# Substitutions in a minibinder against a DUF3168 domain-containing protein

Target, a DUF3168 domain-containing protein from an unclassified Rathayibacter: MMIREHYEAVAALLTADADLAGKVHASALVSPDGKLQRSTYVIVYPTPPDELNDERTAVKARVDSKATYHYEVRAVSVSALGCADLVDRLLTRLVGATPVVAGRKVSSLELDTVDRVLPDTNVSPPLYYCDVTFMFISRKDVS

Starting minibinder: SELERIARALLAARFESFEEELRRIEEFAREVLRRSRDPEVRHRAEKLLRAVEEGKKGKASRSKVRFRLHRLLQALAA

The two are predicted to dock like this:
């Protein structure tokens, strides 16, 4: 399973970028007044994997605890163009990168979707966001 | 909430087929859209419905559909 370790590996790909260090969070930021924080930042949502169990496979041990990970990453900015710039940076850092997880053989991240930049309808003036989804496969490293 | 509880139950449930899983998840996502006024929750439910439709066409894996359900659950729990 190792949800935390995979999350940290993905987040590390972003925090290695000096412009993103300190801006990567697991949830939306809320200011002390209870309102969404108006700043430029990135959310990486921690989500458990889907483990593949093929019942036609002869032995469970041979499957090597294969798991498919999906990650949604949300770019947040005070402007639509600022959000788009942040998405460009996320794509540069994540597409084709390989998360490093101890004891796992992990594929490179594949881009799944890039949504439109949208205004948050609960906020005035608007806070902009864009969701980007990636996937990769993690297997137990039997070496 | 009741919706949060249902989402957790759907994620924990075993289904006899992917088709049945999609039917149950679709029903739930439509119920969420009927009952919730939270724009983020509604956004997540809409993305889940799109993934269900892709799944019916063989264009979305079970793991992608379940991922979208997890994201909806996280929004419901916030």
């Amino acid at each position: 399973m190792m949800i935390r370790e995979h999350y940290e590996a993905v987040a590390a790909l972003l925090t290695a970028d000096a412009d993103l260090a300190g801006k990567v969070h697991a949830s939306a930021l809320v200011s002390p007044d209870g309102k969404l924080q108006r700043s430029t930042y990135v959310i990486v949502y921690p989500t458990p994997p889907d483990e593949l169990n093929d019942e036609r496979t002869a032995v469970k041990a041979r499957v090597d605890s294969k798991a498919t990970y999906h990650y949604e990453v949300r770019a947040v900015s005070v402007s639509a163009l600022g959000c788009a710039d942040l998405v460009d940076r996320l794509l540069t850092r994540l597409v084709g990168a390989t998360p490093v997880v101890a004891g796992r053989k992990v594929s490179s991240l594949e881009l799944d979707t890039v949504d439109r930049v949208l205004p948050d309808t609960n906020v005035s003036p608007p806070l902009y966001y864009c969701d980007v989804t990636f996937m990769f496969i993690s297997r137990k490293d039997v070496s | 909430s009741e919706l949060e509880r249902i989402a957790r139950a759907l994620l924990a449930a075993r289904f006899e087929s992917f088709e049945e899983e999609l039917r149950r998840i679709e029903e739930f996502a439509r119920e969420v859209l009927r009952r919730s006024r939270d724009p983020e929750v509604r956004h997540r439910a809409e993305k889940l419905l799109r993934a269900v439709e892709e799944g019916k066409k063989g264009k979305a894996s079970r793991s992608k559909v379940r991922f979208r359900l997890h994201r909806l659950l996280q929004a419901l729990a916030a």

All structures and binding changes described here were computed, not measured.

## 1. Lys64→Tyr

Lys64→Tyr made predicted binding far weaker than that of the starting design, which remained the running best. In helix 4, the lysine had rested against the target's His70 and formed a salt bridge with its Asp112. Tyrosine lacks the charge for that bridge, a plausible cause, although the mutant could not be placed reliably on the target.

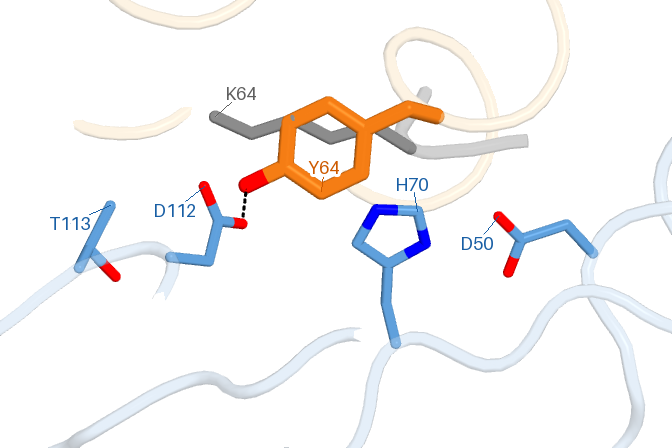
Lys64→Tyr, with the old side chain in gray, the new one in orange, and target residues Asp50, His70, Asp112 and Thr113 in blue. In every panel, a dashed line is a polar contact in that particular model; the text follows the consensus of the predictions, so the two can differ.

## 2. His43→Tyr

The predicted effect of His43→Tyr was positive. The histidine, in helix 3, had hydrogen-bonded to target Asp131. Tyrosine kept that bond, added another to target Asp115, and packed against the target's Leu118, Tyr129 and Asp131. Its larger, hydroxyl-tipped ring probably suited this mix of nonpolar and acidic side chains. This mutant became the running best.

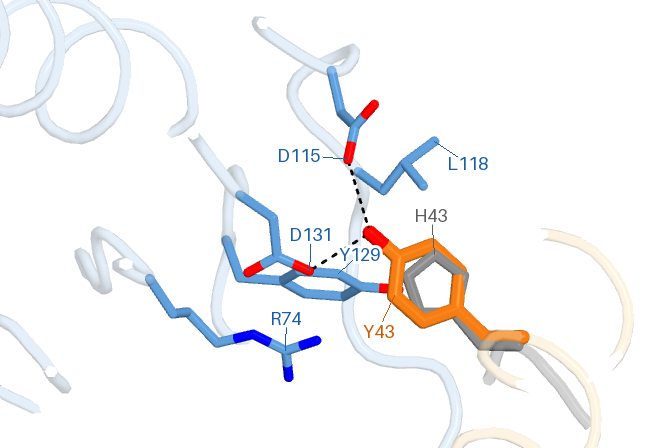
His43→Tyr with target residues Arg74, Asp115, Leu118, Tyr129 and Asp131.

## 3. Arg14→Lys and Arg66→Lys

Together, Arg14→Lys and Arg66→Lys left predicted binding about the same, and the pair was not kept. Binder position 14, in a loop, had no lasting target contact with either side chain. In helix 4, Lys66 preserved the arginine's salt bridge to target Asp50, suggesting that either positive residue could serve.

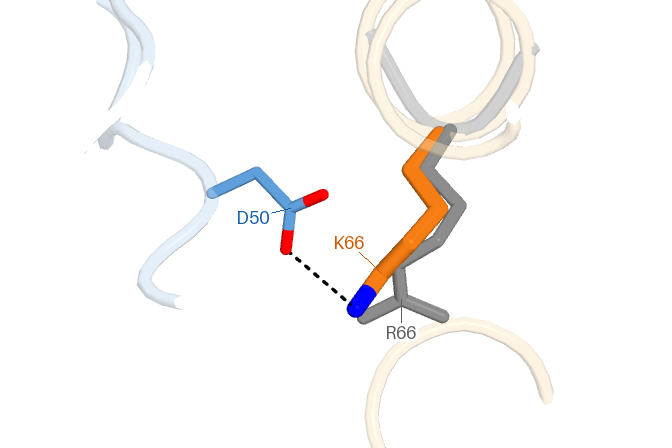
Arg66→Lys beside target Asp50.

## 4. Arg62→Lys

Arg62→Lys had an essentially neutral predicted effect, so the running best stood. The arginine in helix 4 had formed a salt bridge with target Asp50, whereas lysine found no consistent partner. That bridge appeared dispensable, perhaps because binder Arg66 also paired with the same aspartate.

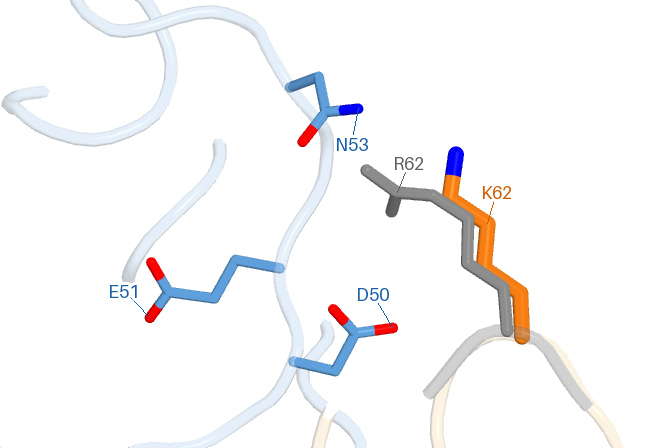
Arg62→Lys with target residues Asp50, Glu51 and Asn53.

## 5. Glu53→Ser

Predicted binding hardly changed with Glu53→Ser, which was not carried forward. Neither side chain at this helix 3 position engaged the target steadily. Elsewhere, binder Pro39 lost its contact with target Asn122 at no evident cost.

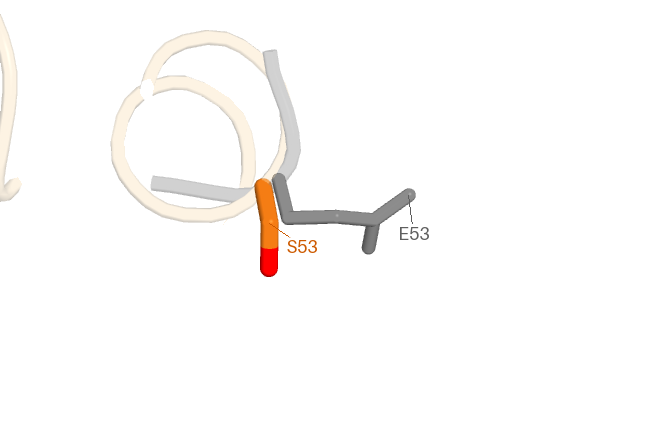
Glu53→Ser, with no target residue near enough to be drawn.

## 6. Phe67→Tyr and Arg71→Phe

Combining Phe67→Tyr with Arg71→Phe had a strongly negative predicted effect, and both were dropped. In helix 4, Phe67 had nestled among the target's Thr47, His70, Tyr71, Glu72 and Thr133, while binder Arg71 lay against target Tyr45 and formed a salt bridge with target Glu72. The mutant yielded no trustworthy complex. The added hydroxyl may have crowded a snug site, or the lost charge may have mattered; the two could not be separated.

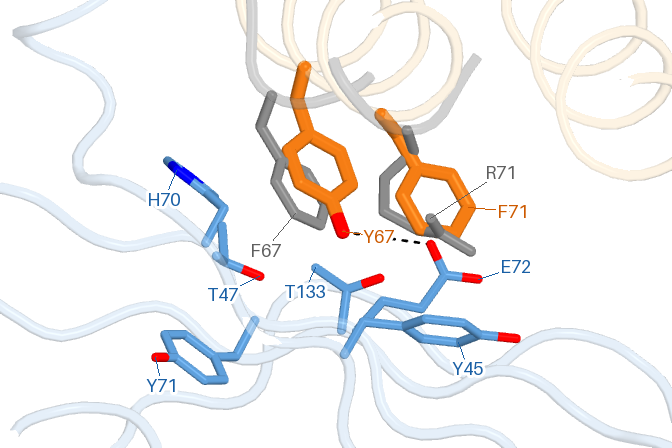
Phe67→Tyr and Arg71→Phe with target residues Tyr45, Thr47, His70, Tyr71, Glu72 and Thr133.

## 7. Pro39→Phe and Phe67→Gln

With Pro39→Phe and Phe67→Gln, predicted binding was much weaker, and the running best was retained. Pro39, in helix 3, had touched target Asn122, while binder Phe67 had covered a broad patch around target His70. Trading that ring for a polar amide plausibly removed important packing, but the mutant's placement was uncertain and binder Phe39 may have contributed.

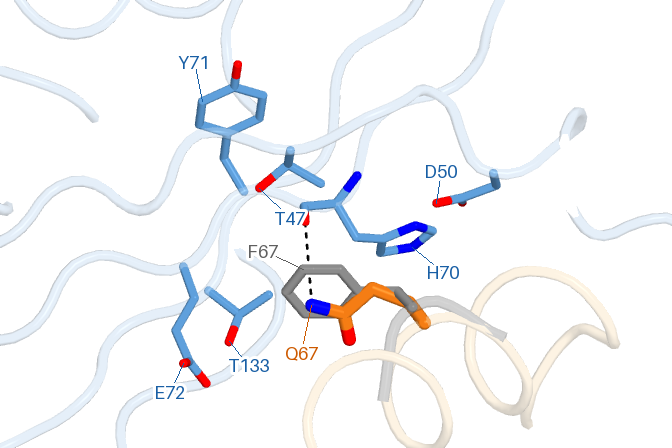
Phe67→Gln with target residues including Thr47, His70, Glu72 and Thr133.

## 8. Ser63→Asn and Gln74→Tyr

Ser63→Asn with Gln74→Tyr weakened predicted binding sharply, and neither was kept. Both original helix 4 residues had made hydrogen bonds: Ser63 to target His70, while touching target Asp50, and Gln74 to the backbone of target Pro46. Bulkier replacements may have spoiled those fits, though no dependable arrangement emerged to show how.

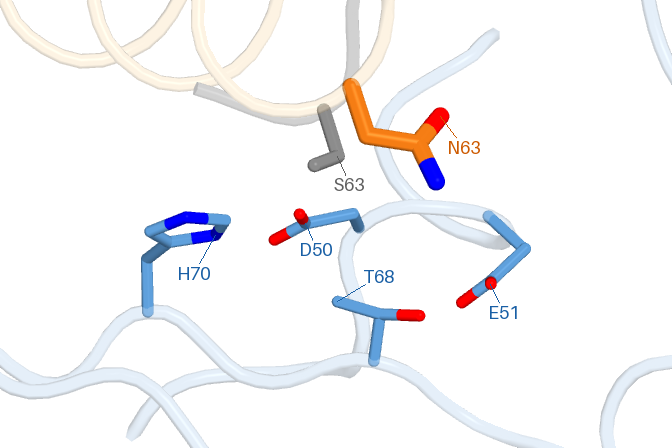
Ser63→Asn with target residues Asp50, Glu51, Thr68 and His70.

## 9. Pro39→Gln and Lys56→Phe

Pro39→Gln and Lys56→Phe, both in helix 3, gave stronger predicted binding and joined Tyr43 in the running best. Gln39 kept proline's contact with target Asn122 and added hydrogen bonds to Asp120 and Thr121 in the same target loop, including the threonine's backbone. Binder position 56 had no regular target partner before or after. The amide's ability to donate and accept hydrogen bonds was the likelier explanation, but neither substitution was tested alone.

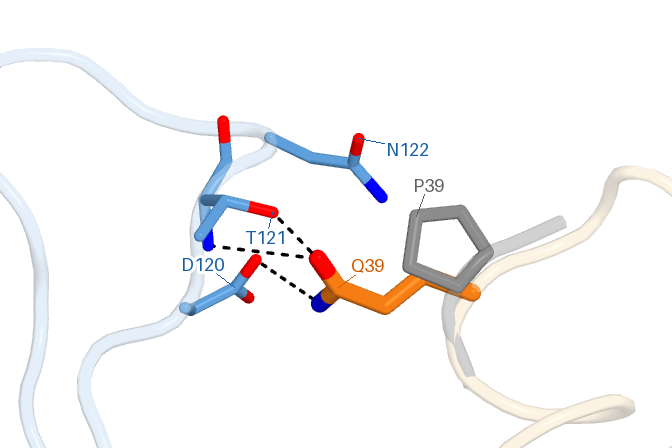
Pro39→Gln with target residues Asp120, Thr121 and Asn122.

## 10. Arg35→Glu and Arg62→Lys

The predicted effect of Arg35→Glu plus Arg62→Lys was negligible, and the pair was set aside. The charge reversal in helix 2 involved no persistent target contact. At binder position 62, the salt bridge moved from target Asp50 to target Asp54, again suggesting that the original pairing was not essential.

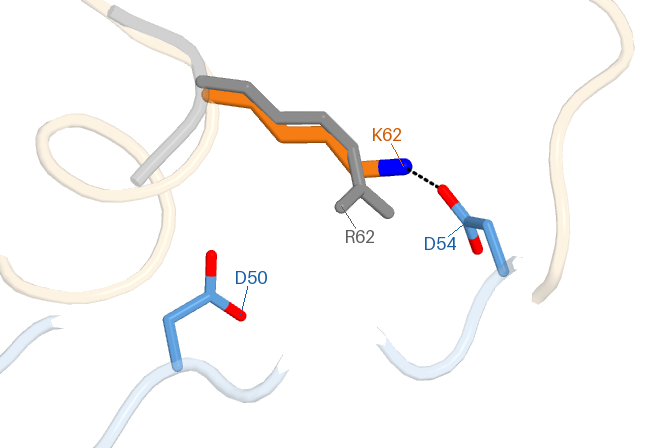
Arg62→Lys with target residues Asp50 and Asp54.

## 11. Ala12→Gln and Tyr43→Asp

Predicted binding was far weaker with Ala12→Gln and Tyr43→Asp, so both were discarded. Binder position 12, in helix 1, made no stable target contact either way. Asp43 gave up the tyrosine's packing and hydrogen bonds and put a negative charge near target Asp131, probably causing repulsion. Other contacts also disappeared, including the salt bridge from binder Lys47 to target Glu72.

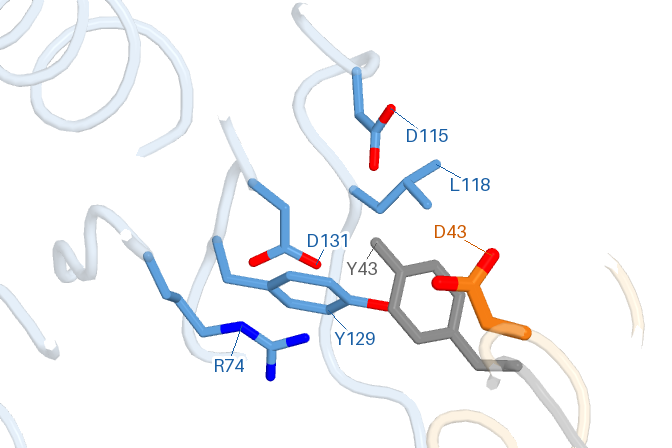
Tyr43→Asp with target residues Arg74, Asp115, Leu118, Tyr129 and Asp131.

## 12. Lys64→His

Lys64→His had a large negative predicted effect and was not adopted. The lysine's packing and salt bridge with target Asp112 gave way to just a hydrogen bond. Histidine is shorter and mostly uncharged at neutral pH. Taken with the tyrosine in mutant 1, this suggested that the site favored a long, positively charged side chain.

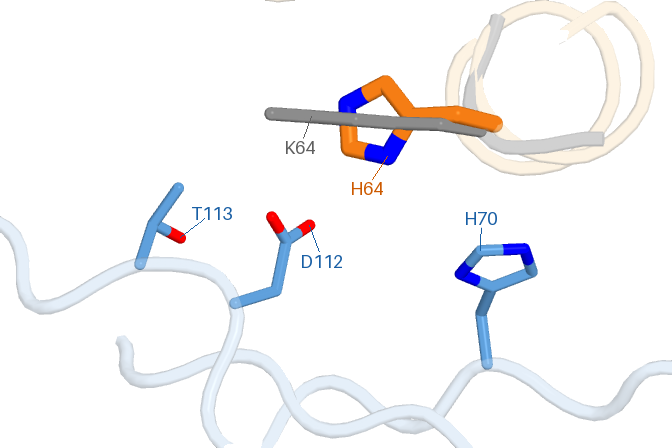
Lys64→His with target residues His70, Asp112 and Thr113.

## 13. Arg66→Gln

Arg66→Gln produced weaker predicted binding, leaving the running best in place. The salt bridge to target Asp50 vanished, and glutamine only grazed the target's Asp54 and Arg56. Nearby contacts shifted too: binder Ser63 let go of target Asp50 and His70, and binder Phe67 of target Thr47. Since lysine had been tolerated here in mutant 3, positive charge seemed to be the useful feature.

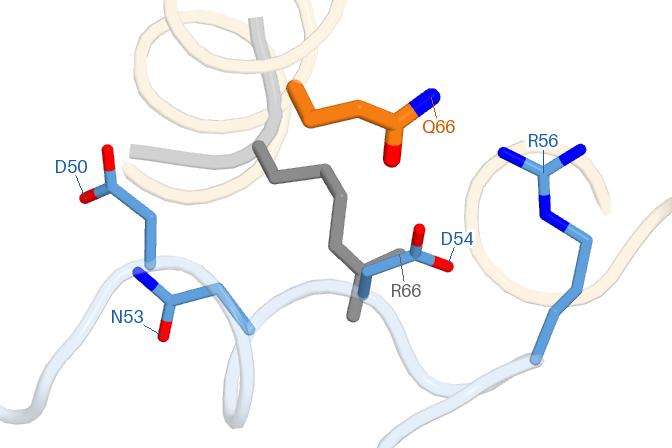
Arg66→Gln with target residues Asp50, Asn53, Asp54 and Arg56.

## 14. Arg14→Tyr and Phe67→Asn

For Arg14→Tyr with Phe67→Asn, the predicted effect was strongly negative, and neither went forward. How this mutant sat on the target was unresolved. Binder Arg14 had held no sustained target contact, so suspicion fell mainly on position 67, where a small polar amide was unlikely to replace the ring's broad packing.

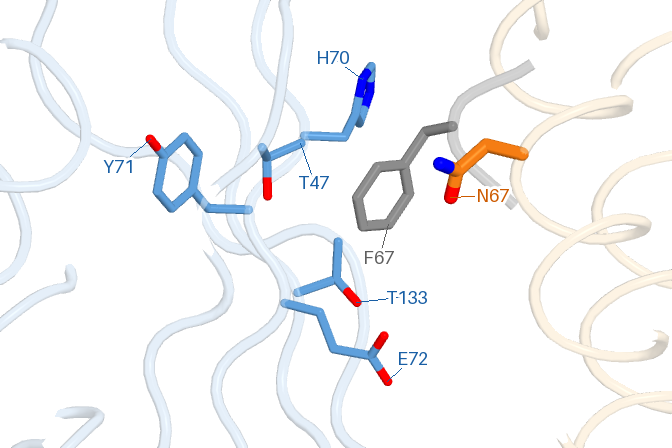
Phe67→Asn with target residues Thr47, His70, Tyr71, Glu72 and Thr133.

## 15. Arg14→Lys and Arg44→Gln

Arg14→Lys with Arg44→Gln made predicted binding stronger, and both entered the running best. In helix 3, Arg44 had formed salt bridges with target Glu72 and Asp131 but sat close to the positive target Arg74. Neutral Gln44 hydrogen-bonded to that glutamate instead.

Relief of repulsion may have outweighed the lost bridges, although the contacts were mixed: binder Arg71 now touched target Thr47 but approached target Arg74, and binder Tyr43 lost its hold on target Asp131. Binder Lys14 still had no steady partner, making position 44 the likelier, though unproven, source of the gain.

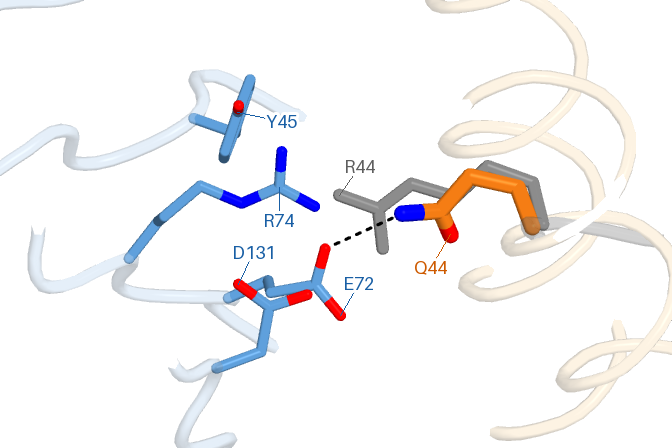
Arg44→Gln with target residues Tyr45, Glu72, Arg74 and Asp131.

## 16. Arg71→Trp

Predicted binding became much weaker with Arg71→Trp, which was rejected. Despite its proximity to target Arg74, the arginine had packed along the target's Tyr45, Thr47 and Glu72, forming a salt bridge with the last. The mutant had no well-defined binding position, possibly because a rigid, uncharged ring could reproduce neither that fit nor the bridge.

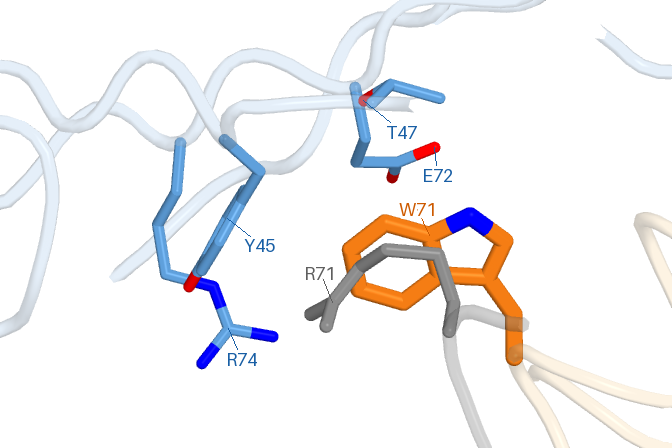
Arg71→Trp with target residues Tyr45, Thr47, Glu72 and Arg74.

## 17. Phe67→Asp and Arg71→Leu

Phe67→Asp and Arg71→Leu together had a heavily negative predicted effect, and the running best was unchanged. No credible complex was obtained. The pair removed the ring's packing, introduced an acid near target Glu72, and took away a positive partner of that glutamate. Any of these could have contributed.

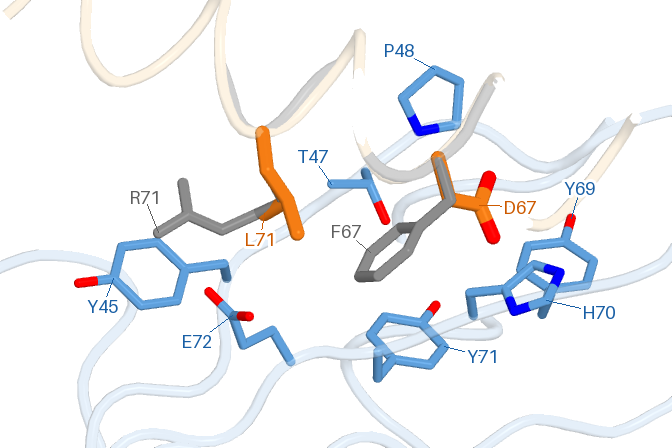
Phe67→Asp and Arg71→Leu laid onto the earlier design's pose, with target residues including Tyr45, Thr47, His70 and Glu72.

## 18. Tyr43→Val and Ser63→Lys

The mutant carrying Tyr43→Val and Ser63→Lys showed far weaker predicted binding and was not kept. Valine lost the hydrogen bond to target Asp115 and the packing against target Leu118 and Tyr129, merely brushing the latter and target Arg74. Binder Lys63 still lay against target Asp50 and Thr68 but lacked serine's hydrogen bond to target His70. Either loss could have driven the result.

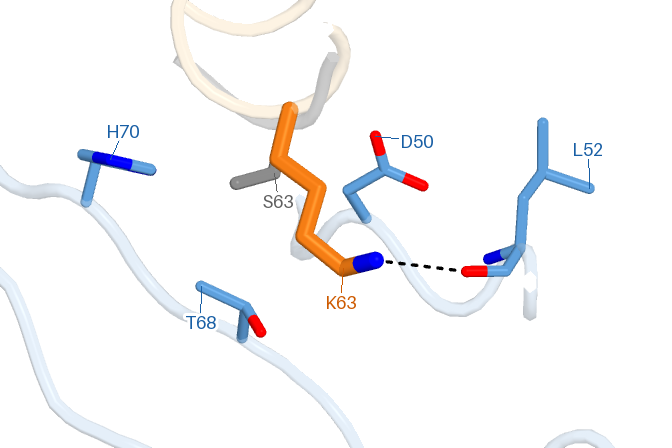
Ser63→Lys with target residues Asp50, Leu52, Thr68 and His70.

## 19. Lys14→Arg and Arg68→Leu

The predicted effect of Lys14→Arg with Arg68→Leu was negative, so the running best stayed. Restoring arginine at binder position 14 brought no lasting contact. In helix 4, leucine lost Arg68's salt bridge to target Glu72 and hydrogen bond to target Thr133. That was the probable cost, even though binder Tyr43 regained its contacts with target Asp131.

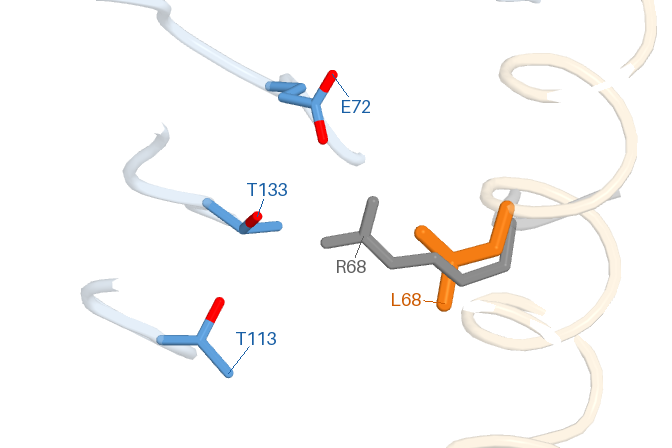
Arg68→Leu with target residues Glu72, Thr113 and Thr133.

## The overall best design

Mutant 15 was the overall best, carrying Arg14→Lys, Pro39→Gln, His43→Tyr, Arg44→Gln and Lys56→Phe. Its predicted binding was far stronger than the starting design's, and its interface was modelled with confidence.

Final sequence: SELERIARALLAAKFESFEEELRRIEEFAREVLRRSRDQEVRYQAEKLLRAVEEGFKGKASRSKVRFRLHRLLQALAA

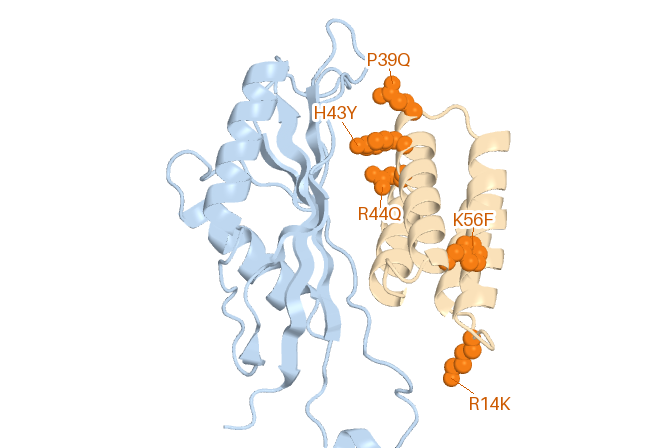
The whole final complex, with the target in pale blue, the binder in pale orange, and side chains that differ from the start as orange spheres.

## What the predictions favored

Binder helices 3 and 4 carried the interface. On helix 3, the clearest preference was for tyrosine at position 43, whose ring met target Leu118 and Tyr129 while it hydrogen-bonded to target Asp115. Paired substitutions also supported glutamine at binder position 39, facing the target's Asp120 loop, and at 44, where neighboring acidic and basic target residues appeared to suit a neutral amide.

On helix 4, the predictions favored keeping Phe67 for packing, along with positive side chains facing the target's acids: Lys64 toward Asp112, and Arg68 and Arg71 toward Glu72. Arginine or lysine was preferred at binder position 66, although Arg62 supplied the bridge to target Asp50 in the final model. The hydrogen-bonding Ser63 and Gln74 of the binder also seemed worth preserving, though they, like Phe67 and Arg68, were never changed alone.

The predictions argued against uncharged replacements at binder positions 64, 66 and 71. Less directly, they disfavored aspartate or valine at 43, polar replacements at 67, leucine at 68, and extra bulk at 63 or 74.